# Nanobody design against an acidic surface of archease

This site on the protein archease posed a mixed chemical problem. Its exposed phenylalanine and valine lay among acidic side chains, so a binder had to cover a small hydrophobic patch surrounded by charges that are costly to remove from water.

Target sequence: MKRYEYLEHTGDIGIRAYGGTLEELFINAAQGLLESIVDLSTVGTTTQAEIEVAAESLEELIVAWLDELNFRHEVEEVFFRRVEIREISEAPYRLVAVAYGEPVNLAKHVVYTEIKSVTYHQLIVEQTPDNRWMAQVIFDL

Starting nanobody (VHH): QLQLVESGGGLVQAGGSMRLSCAASRNIIDYAVGWHRQAPGKQRELVAKIYRTYIKYADSVKGRFTISRDNTKNTVYLQMNSLKVEDTAVYYCAALERGRHSEYWGQGTQVTVSS

All structures here were predictions, and all changes in binding were computed from them rather than measured. Residues were numbered sequentially along each chain, without an antibody numbering scheme.

In the starting design, all three binding loops (CDRs) reached the target. In CDR1, Ala32 lay against the target's Phe71 and Val75. CDR2 supplied Lys49, Tyr51, Tyr54 and Lys56, while CDR3 supplied Leu96, Arg98 and His101.

## CDR2 and CDR3 along the acidic surface

The first design combined Y54H in CDR2 with R98Y in CDR3 and was predicted to diminish binding sharply. Tyr54 had rested against the target's Val75 and Glu76. Arg98 had lain along the target's Asp67, Glu68 and Phe71, forming a salt bridge with Glu68. The variant could not be placed reliably on the target, so its new contacts were unknown. Tyrosine cannot form that salt bridge and histidine offers a smaller, more polar ring, so either replacement could have been responsible.

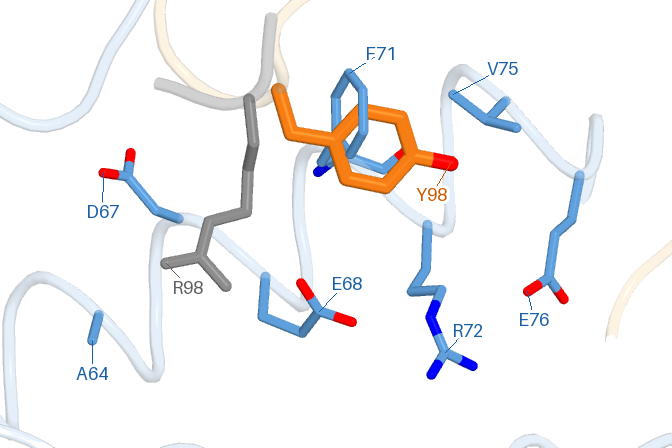
R98Y overlaid on the earlier pose near target Asp67, Glu68 and Phe71, with the old side chain gray, the new one orange and target residues blue. In every panel, a dashed line is a polar contact in that particular model; only those that persist from model to model count as bonds in the text.

Two CDR3 replacements, E97I and H101R, were predicted to boost binding greatly over the starting design. His101 had hydrogen-bonded to the target's Glu74 and the backbone of Lys116. Arg101 instead formed a salt bridge with the target's Glu114 and leaned against Lys116. Glu97 had only grazed the target's Phe71, and Ile97 found no lasting partner. Nearby, the binder's Arg98 gained a salt bridge to Asp67 and kept the one to Glu68, though it lost its packing there. Removing a negative charge and adding a positive one plausibly suited this acidic surface. Both replacements were carried forward in the best design so far.

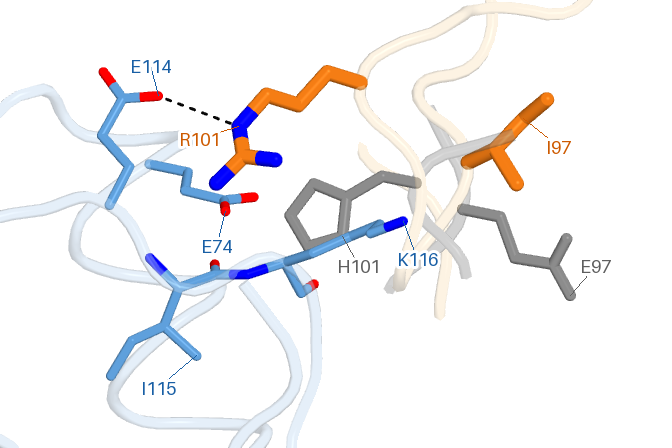
H101R and E97I near target Glu74, Glu114 and Lys116, with the old binder overlaid on the new pose.

With K49H, Y51F and R101K, binding was predicted to diminish steeply. Lys49 had formed a salt bridge with the target's Glu77 and a hydrogen bond to the backbone of Val75. Tyr51 had hydrogen-bonded to the target's Glu68 while also contacting Phe71, Arg72 and Val75. No dependable bound structure emerged. Histidine is shorter than lysine and mostly neutral, phenylalanine lacks tyrosine's hydroxyl, and lysine keeps arginine's charge without its geometry, so several polar contacts may have suffered together.

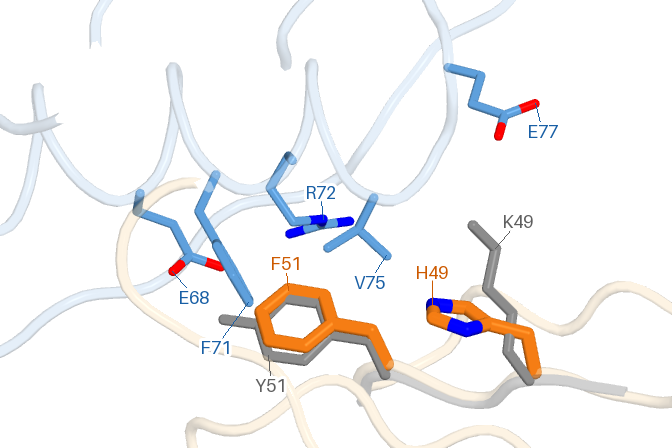
Y51F and K49H overlaid on the earlier pose near target Glu68, Phe71, Val75 and Glu77.

A design carrying I97E, R101V and S102E was predicted to diminish binding markedly. The binder's Ile97 and Ser102 had made no persistent contacts, but Arg101 had paired with the target's Glu114. The variant's placement was uncertain. Removing that arginine while adding two glutamates made CDR3 much more negative, which probably worked against an acidic partner.

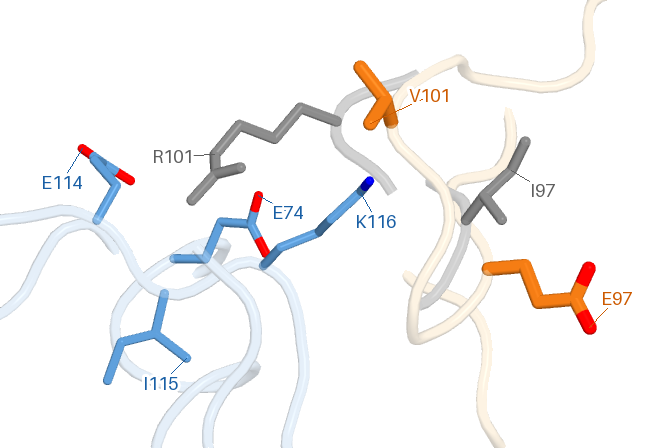
R101V and I97E near target Glu74, Glu114, Ile115 and Lys116.

## Around Val75 and Glu77 of the target

Pairing A32L with K56N was predicted to diminish binding by a wide margin. Ala32 had fitted against the target's Phe71 and Val75, and Lys56 had formed a salt bridge with its Glu77. No trustworthy complex was obtained. Leucine matches the hydrophobic patch chemically but may have been too bulky, while the shorter, neutral asparagine could not preserve the ion pair.

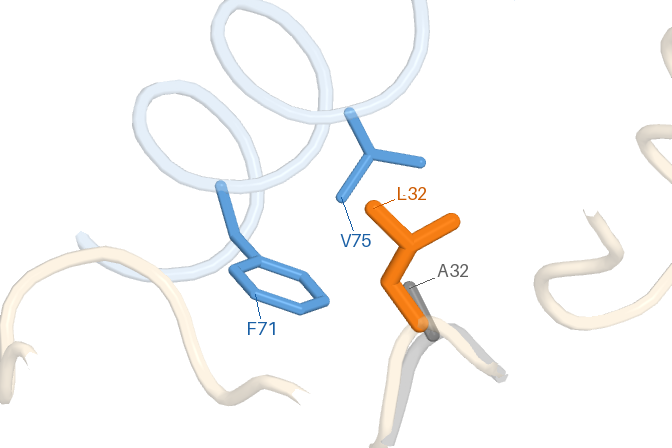
A32L overlaid on the earlier pose beside target Phe71 and Val75.

The CDR2 replacements K49S, R52G and Y54F were together predicted to diminish binding strongly. Lys49 had reached the target's Val75 backbone and Glu77, Arg52 had only brushed its Glu52, and Tyr54 had covered Val75 and Glu76. The new contacts could not be established. Losing two positive charges, along with the flexibility that glycine adds, seemed a likelier cause than the modest change to the aromatic ring.

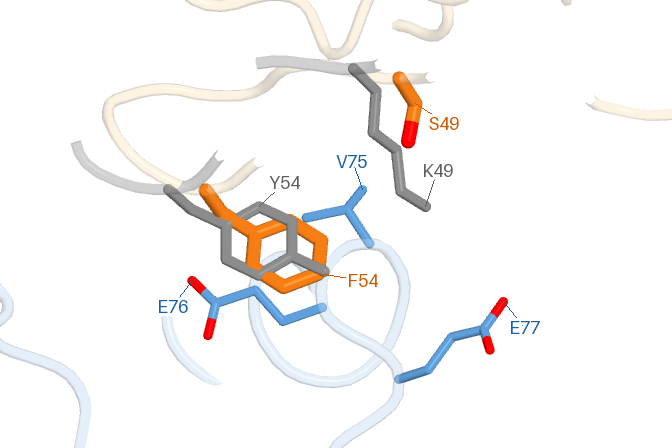
Y54F and K49S near target Val75, Glu76 and Glu77.

## The helix face at Asp67 and Glu68

For D30G, Y51D and R98Q, the prediction was greatly diminished binding. The binder's Asp30 had made only glancing contact with the target's Phe71, whereas Tyr51 and Arg98 had both engaged that ring and Glu68. The design had no convincing bound position. Aspartate at 51 would have brought a like charge toward Glu68, and glutamine at 98 could not keep the salt bridges to Asp67 and Glu68.

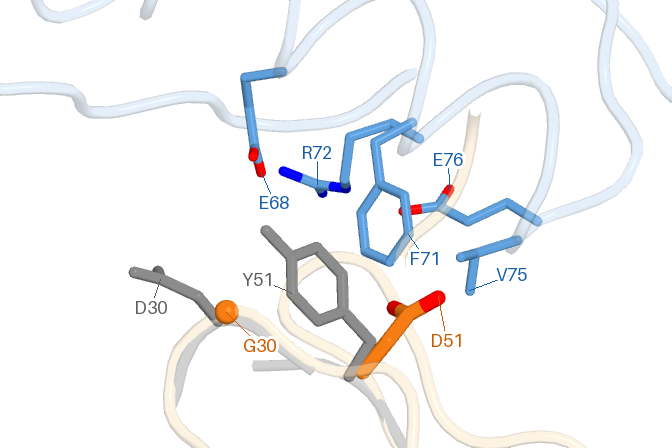
Y51D and D30G overlaid on the earlier pose near target Glu68, Phe71 and Arg72.

R98G together with R101L was predicted to diminish binding severely. These arginines had linked CDR3 to separate acidic spots on the target, Arg98 to Asp67 and Glu68, and Arg101 to Glu114. Neither glycine nor leucine can form a salt bridge, which may explain why no reliable complex appeared. The design with E97I and H101R remained the best so far.

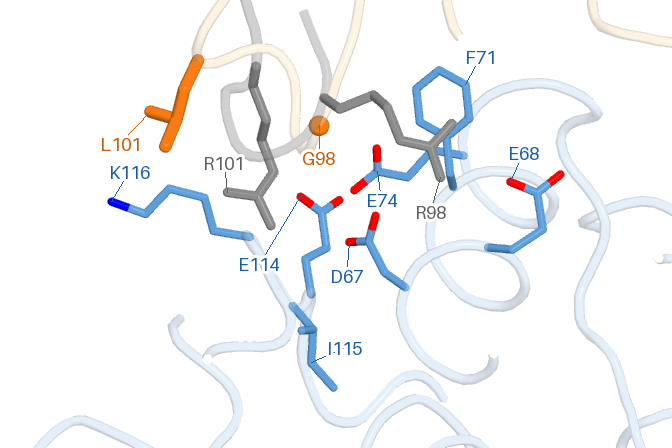
R101L and R98G overlaid on the earlier pose near target Asp67, Glu68, Phe71 and Glu114.

## From the Val75 patch to the Glu114 loop

The combination of Y54F, I97E and S102P was predicted to boost binding. Phe54 covered the target's Val75 and Glu76 as tyrosine had, the restored Glu97 skimmed Phe71, and Pro102, like serine before it, had no stable contact.

The larger changes lay elsewhere. The binder's Arg100 gained packing against the target's Glu74 and Glu114 and a salt bridge with Glu114, while Arg101 no longer held a steady partner. The binder also lost the contacts of Ala32 with Phe71 and Tyr51 with Val75, as well as the salt bridge from Lys49 to Glu77. Proline restricts the backbone and may have helped position Arg100, although no design isolated it. This became the best design so far, with all three replacements carried forward.

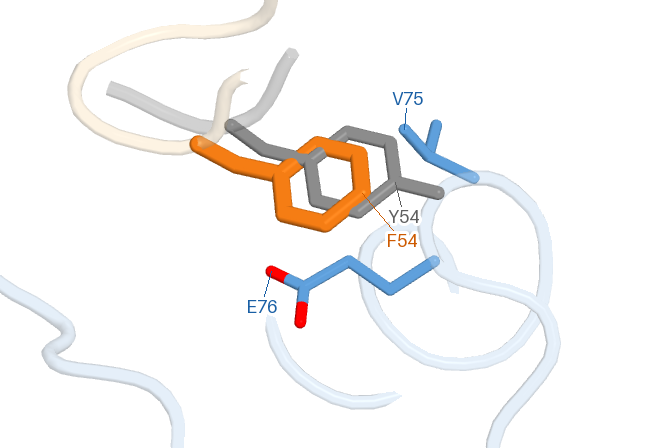
Y54F beside target Val75 and Glu76.

Introducing A32I, Y51R and E97W was predicted to diminish binding drastically. Ala32 had touched the target's Val75, Tyr51 had nestled against Glu68, Phe71 and Arg72, and Glu97 had scarcely reached Phe71. The bound arrangement was unresolved. Isoleucine and tryptophan may have crowded the patch, and arginine at 51, despite the acidic surroundings, would have replaced an aromatic ring with a positive charge beside the target's Arg72.

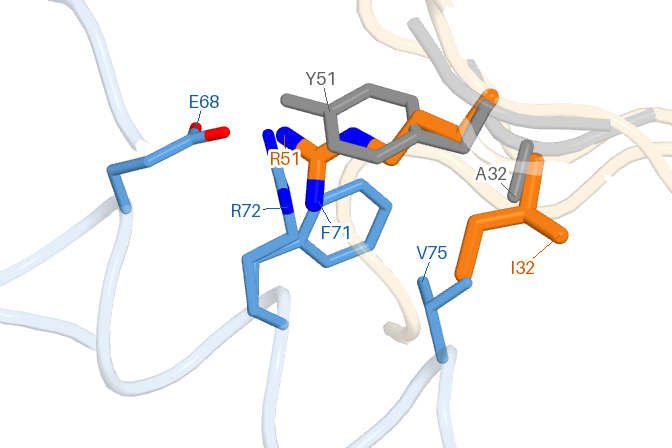
Y51R and A32I overlaid on the earlier pose near target Glu68, Phe71, Arg72 and Val75.

After F54Y and R100P, binding was predicted to diminish sharply. Arg100 had formed salt bridges with the target's Glu74 and Glu114, hydrogen-bonded to His73 and the backbone of Ile115, and lain against Lys116. No credible placement was found for the variant. Proline could not reproduce this network and might also have bent the loop. Since tyrosine at 54 had already fitted against Val75 and Glu76 in earlier designs, R100P was the likelier cause.

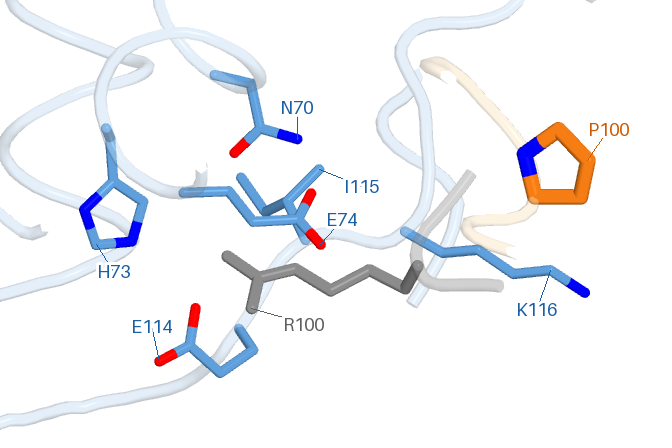
R100P overlaid on the earlier pose near target His73, Glu74, Glu114, Ile115 and Lys116.

## Either side of the target's Phe71 and Val75

A design with K49G, F54H and R98H was predicted to diminish binding heavily. Lys49 had hydrogen-bonded to the target's Val75 backbone, Phe54 had covered Val75 and Glu76, and Arg98 had bridged Asp67 and Glu68. The new interface could not be modelled with confidence. Glycine removed the side chain at 49, and histidine was probably a poor substitute for either a hydrophobic ring or a long, charged arginine.

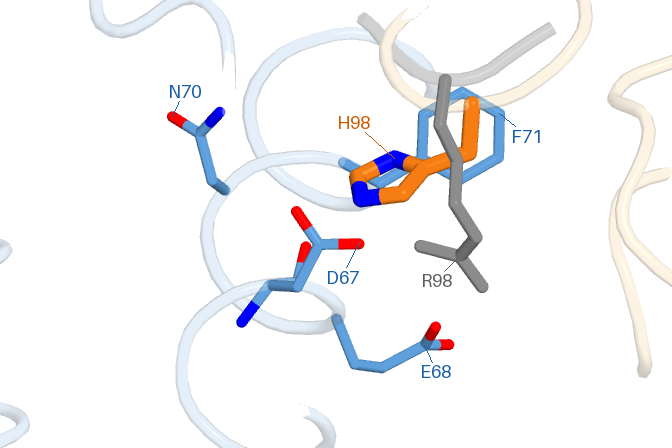
R98H overlaid on the earlier pose near target Asp67, Glu68 and Phe71.

F54Y with E97Q left predicted binding essentially unchanged. Tyr54 met the target's Val75 and Glu76 just as phenylalanine had, and Gln97 brushed Phe71 as lightly as glutamate. This suggested that neither the hydroxyl at 54 nor the charge at 97 mattered much here. Neither replacement was kept.

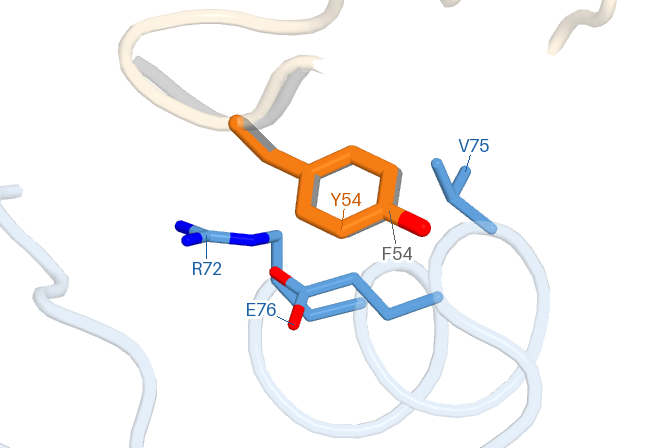
F54Y near target Arg72, Val75 and Glu76.

Combining A32R and R98V was predicted to diminish binding greatly. Ala32 had sat against the target's Val75, while Arg98 had paired with Asp67 and Glu68 and rested on Phe71. The variant's binding position remained unclear. Net charge was unchanged, which suggested that an arginine's location mattered: it may have been too large at 32, and valine could not supply the salt bridges at 98.

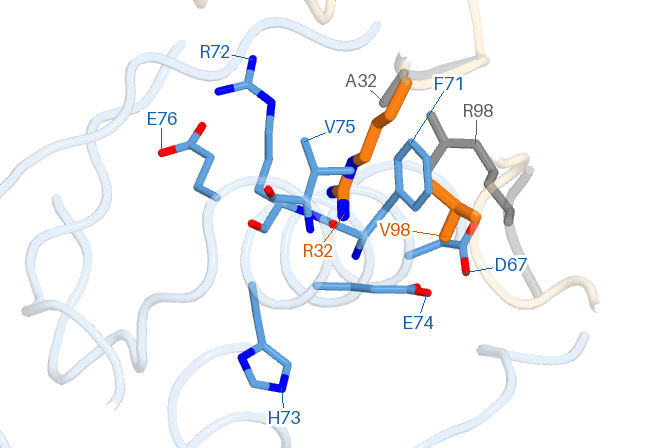
R98V and A32R overlaid on the earlier pose near target Asp67, Phe71 and Val75.

The pair F54Y and R101H, both returns to starting residues, was predicted to diminish binding. Tyr54 kept the contacts with the target's Val75 and Glu76, and neither arginine nor histidine at 101 touched the target consistently, so direct contacts did not explain the result. Elsewhere, the binder's Lys49 regained its salt bridge to Glu77 and Tyr51 its contact with Val75, but Arg100 lost its packing against Glu74. Because F54Y had been tolerated alongside E97Q, R101H was the more probable cause, perhaps through reduced positive charge or a shift in neighboring Arg100.

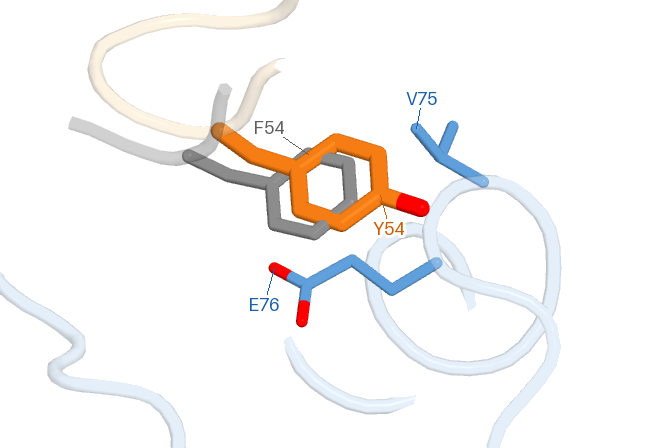
F54Y beside target Val75 and Glu76.

With F54H, K56H and R98V, the design was predicted to have much diminished binding. Phe54 had lain over the target's Val75 and Glu76, Lys56 had paired with Glu77, and Arg98 with Asp67 and Glu68. No well-defined complex resulted, plausibly because salt bridges were removed on both sides of the hydrophobic patch while its cover became more polar.

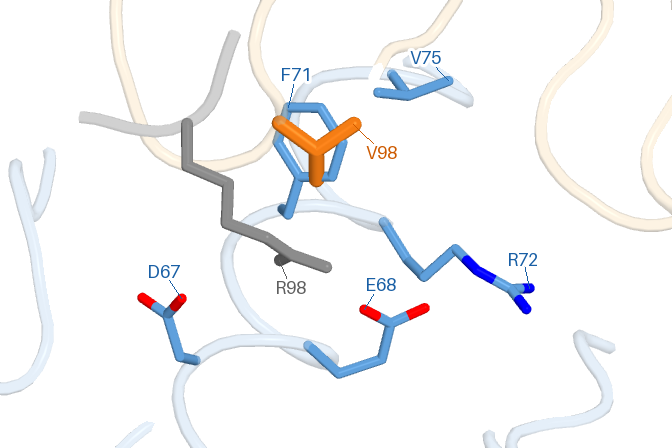
R98V overlaid on the earlier pose near target Asp67, Glu68 and Phe71.

The replacements K49F and L96A were predicted to diminish binding steeply. Lys49 had donated a hydrogen bond to the target's Val75 backbone, and Leu96 had fitted against its Phe71 and Glu74. The variant could not be positioned with any certainty. A phenylalanine side chain cannot donate that bond, and alanine may have left a gap where leucine had been.

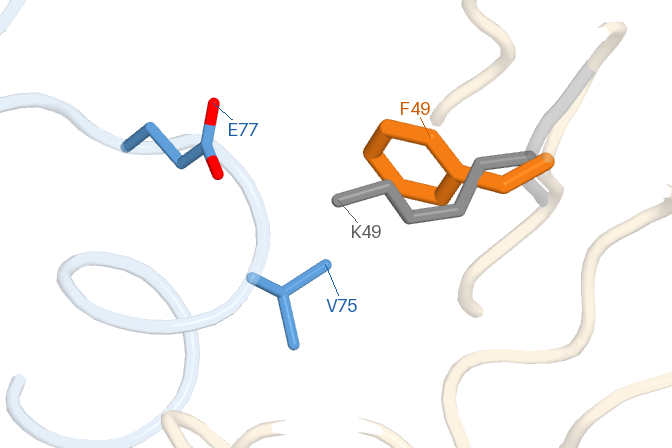
K49F overlaid on the earlier pose near target Val75 and Glu77.

## The interface as a whole

The best design overall was the one produced by Y54F, I97E and S102P. With position 97 back at glutamate, it differed from the start by Y54F, H101R and S102P. Together these were predicted to boost binding greatly, and the interface was modelled with confidence.

Final sequence: QLQLVESGGGLVQAGGSMRLSCAASRNIIDYAVGWHRQAPGKQRELVAKIYRTFIKYADSVKGRFTISRDNTKNTVYLQMNSLKVEDTAVYYCAALERGRRPEYWGQGTQVTVSS

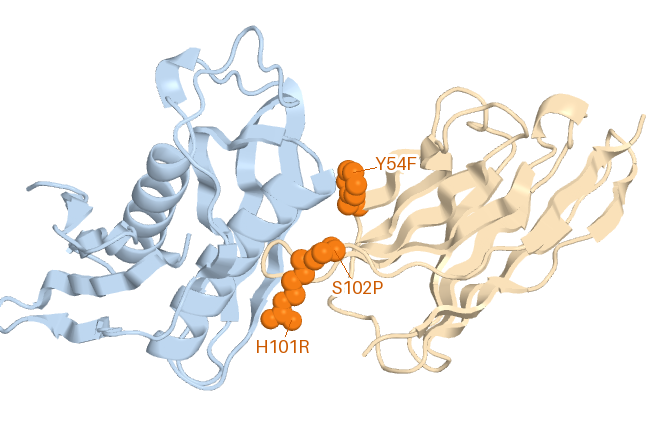
The whole final complex, with the target pale blue, the binder pale orange and side chains that differ from the start as orange spheres.

The predictions favored a binder that covered the target's Phe71 and Val75 and met the surrounding acids with long, positive side chains. The cover came from a small Ala32, an aliphatic Leu96, Tyr51 with its hydrogen bond to Glu68, and either phenylalanine or tyrosine at 54. Around them, the binder's Arg98 paired with Asp67 and Glu68, Arg100 with Glu74 and Glu114, and Lys56 with Glu77, while Lys49 reached the Val75 backbone. Arg101 and possibly Pro102 appeared to help indirectly.

Because every design changed several residues, these individual preferences remained inferences. The combinations to avoid, according to the predictions, were those that removed the interface arginines or lysines, enlarged position 32, replaced Tyr51, shortened Leu96 or made CDR3 much more acidic.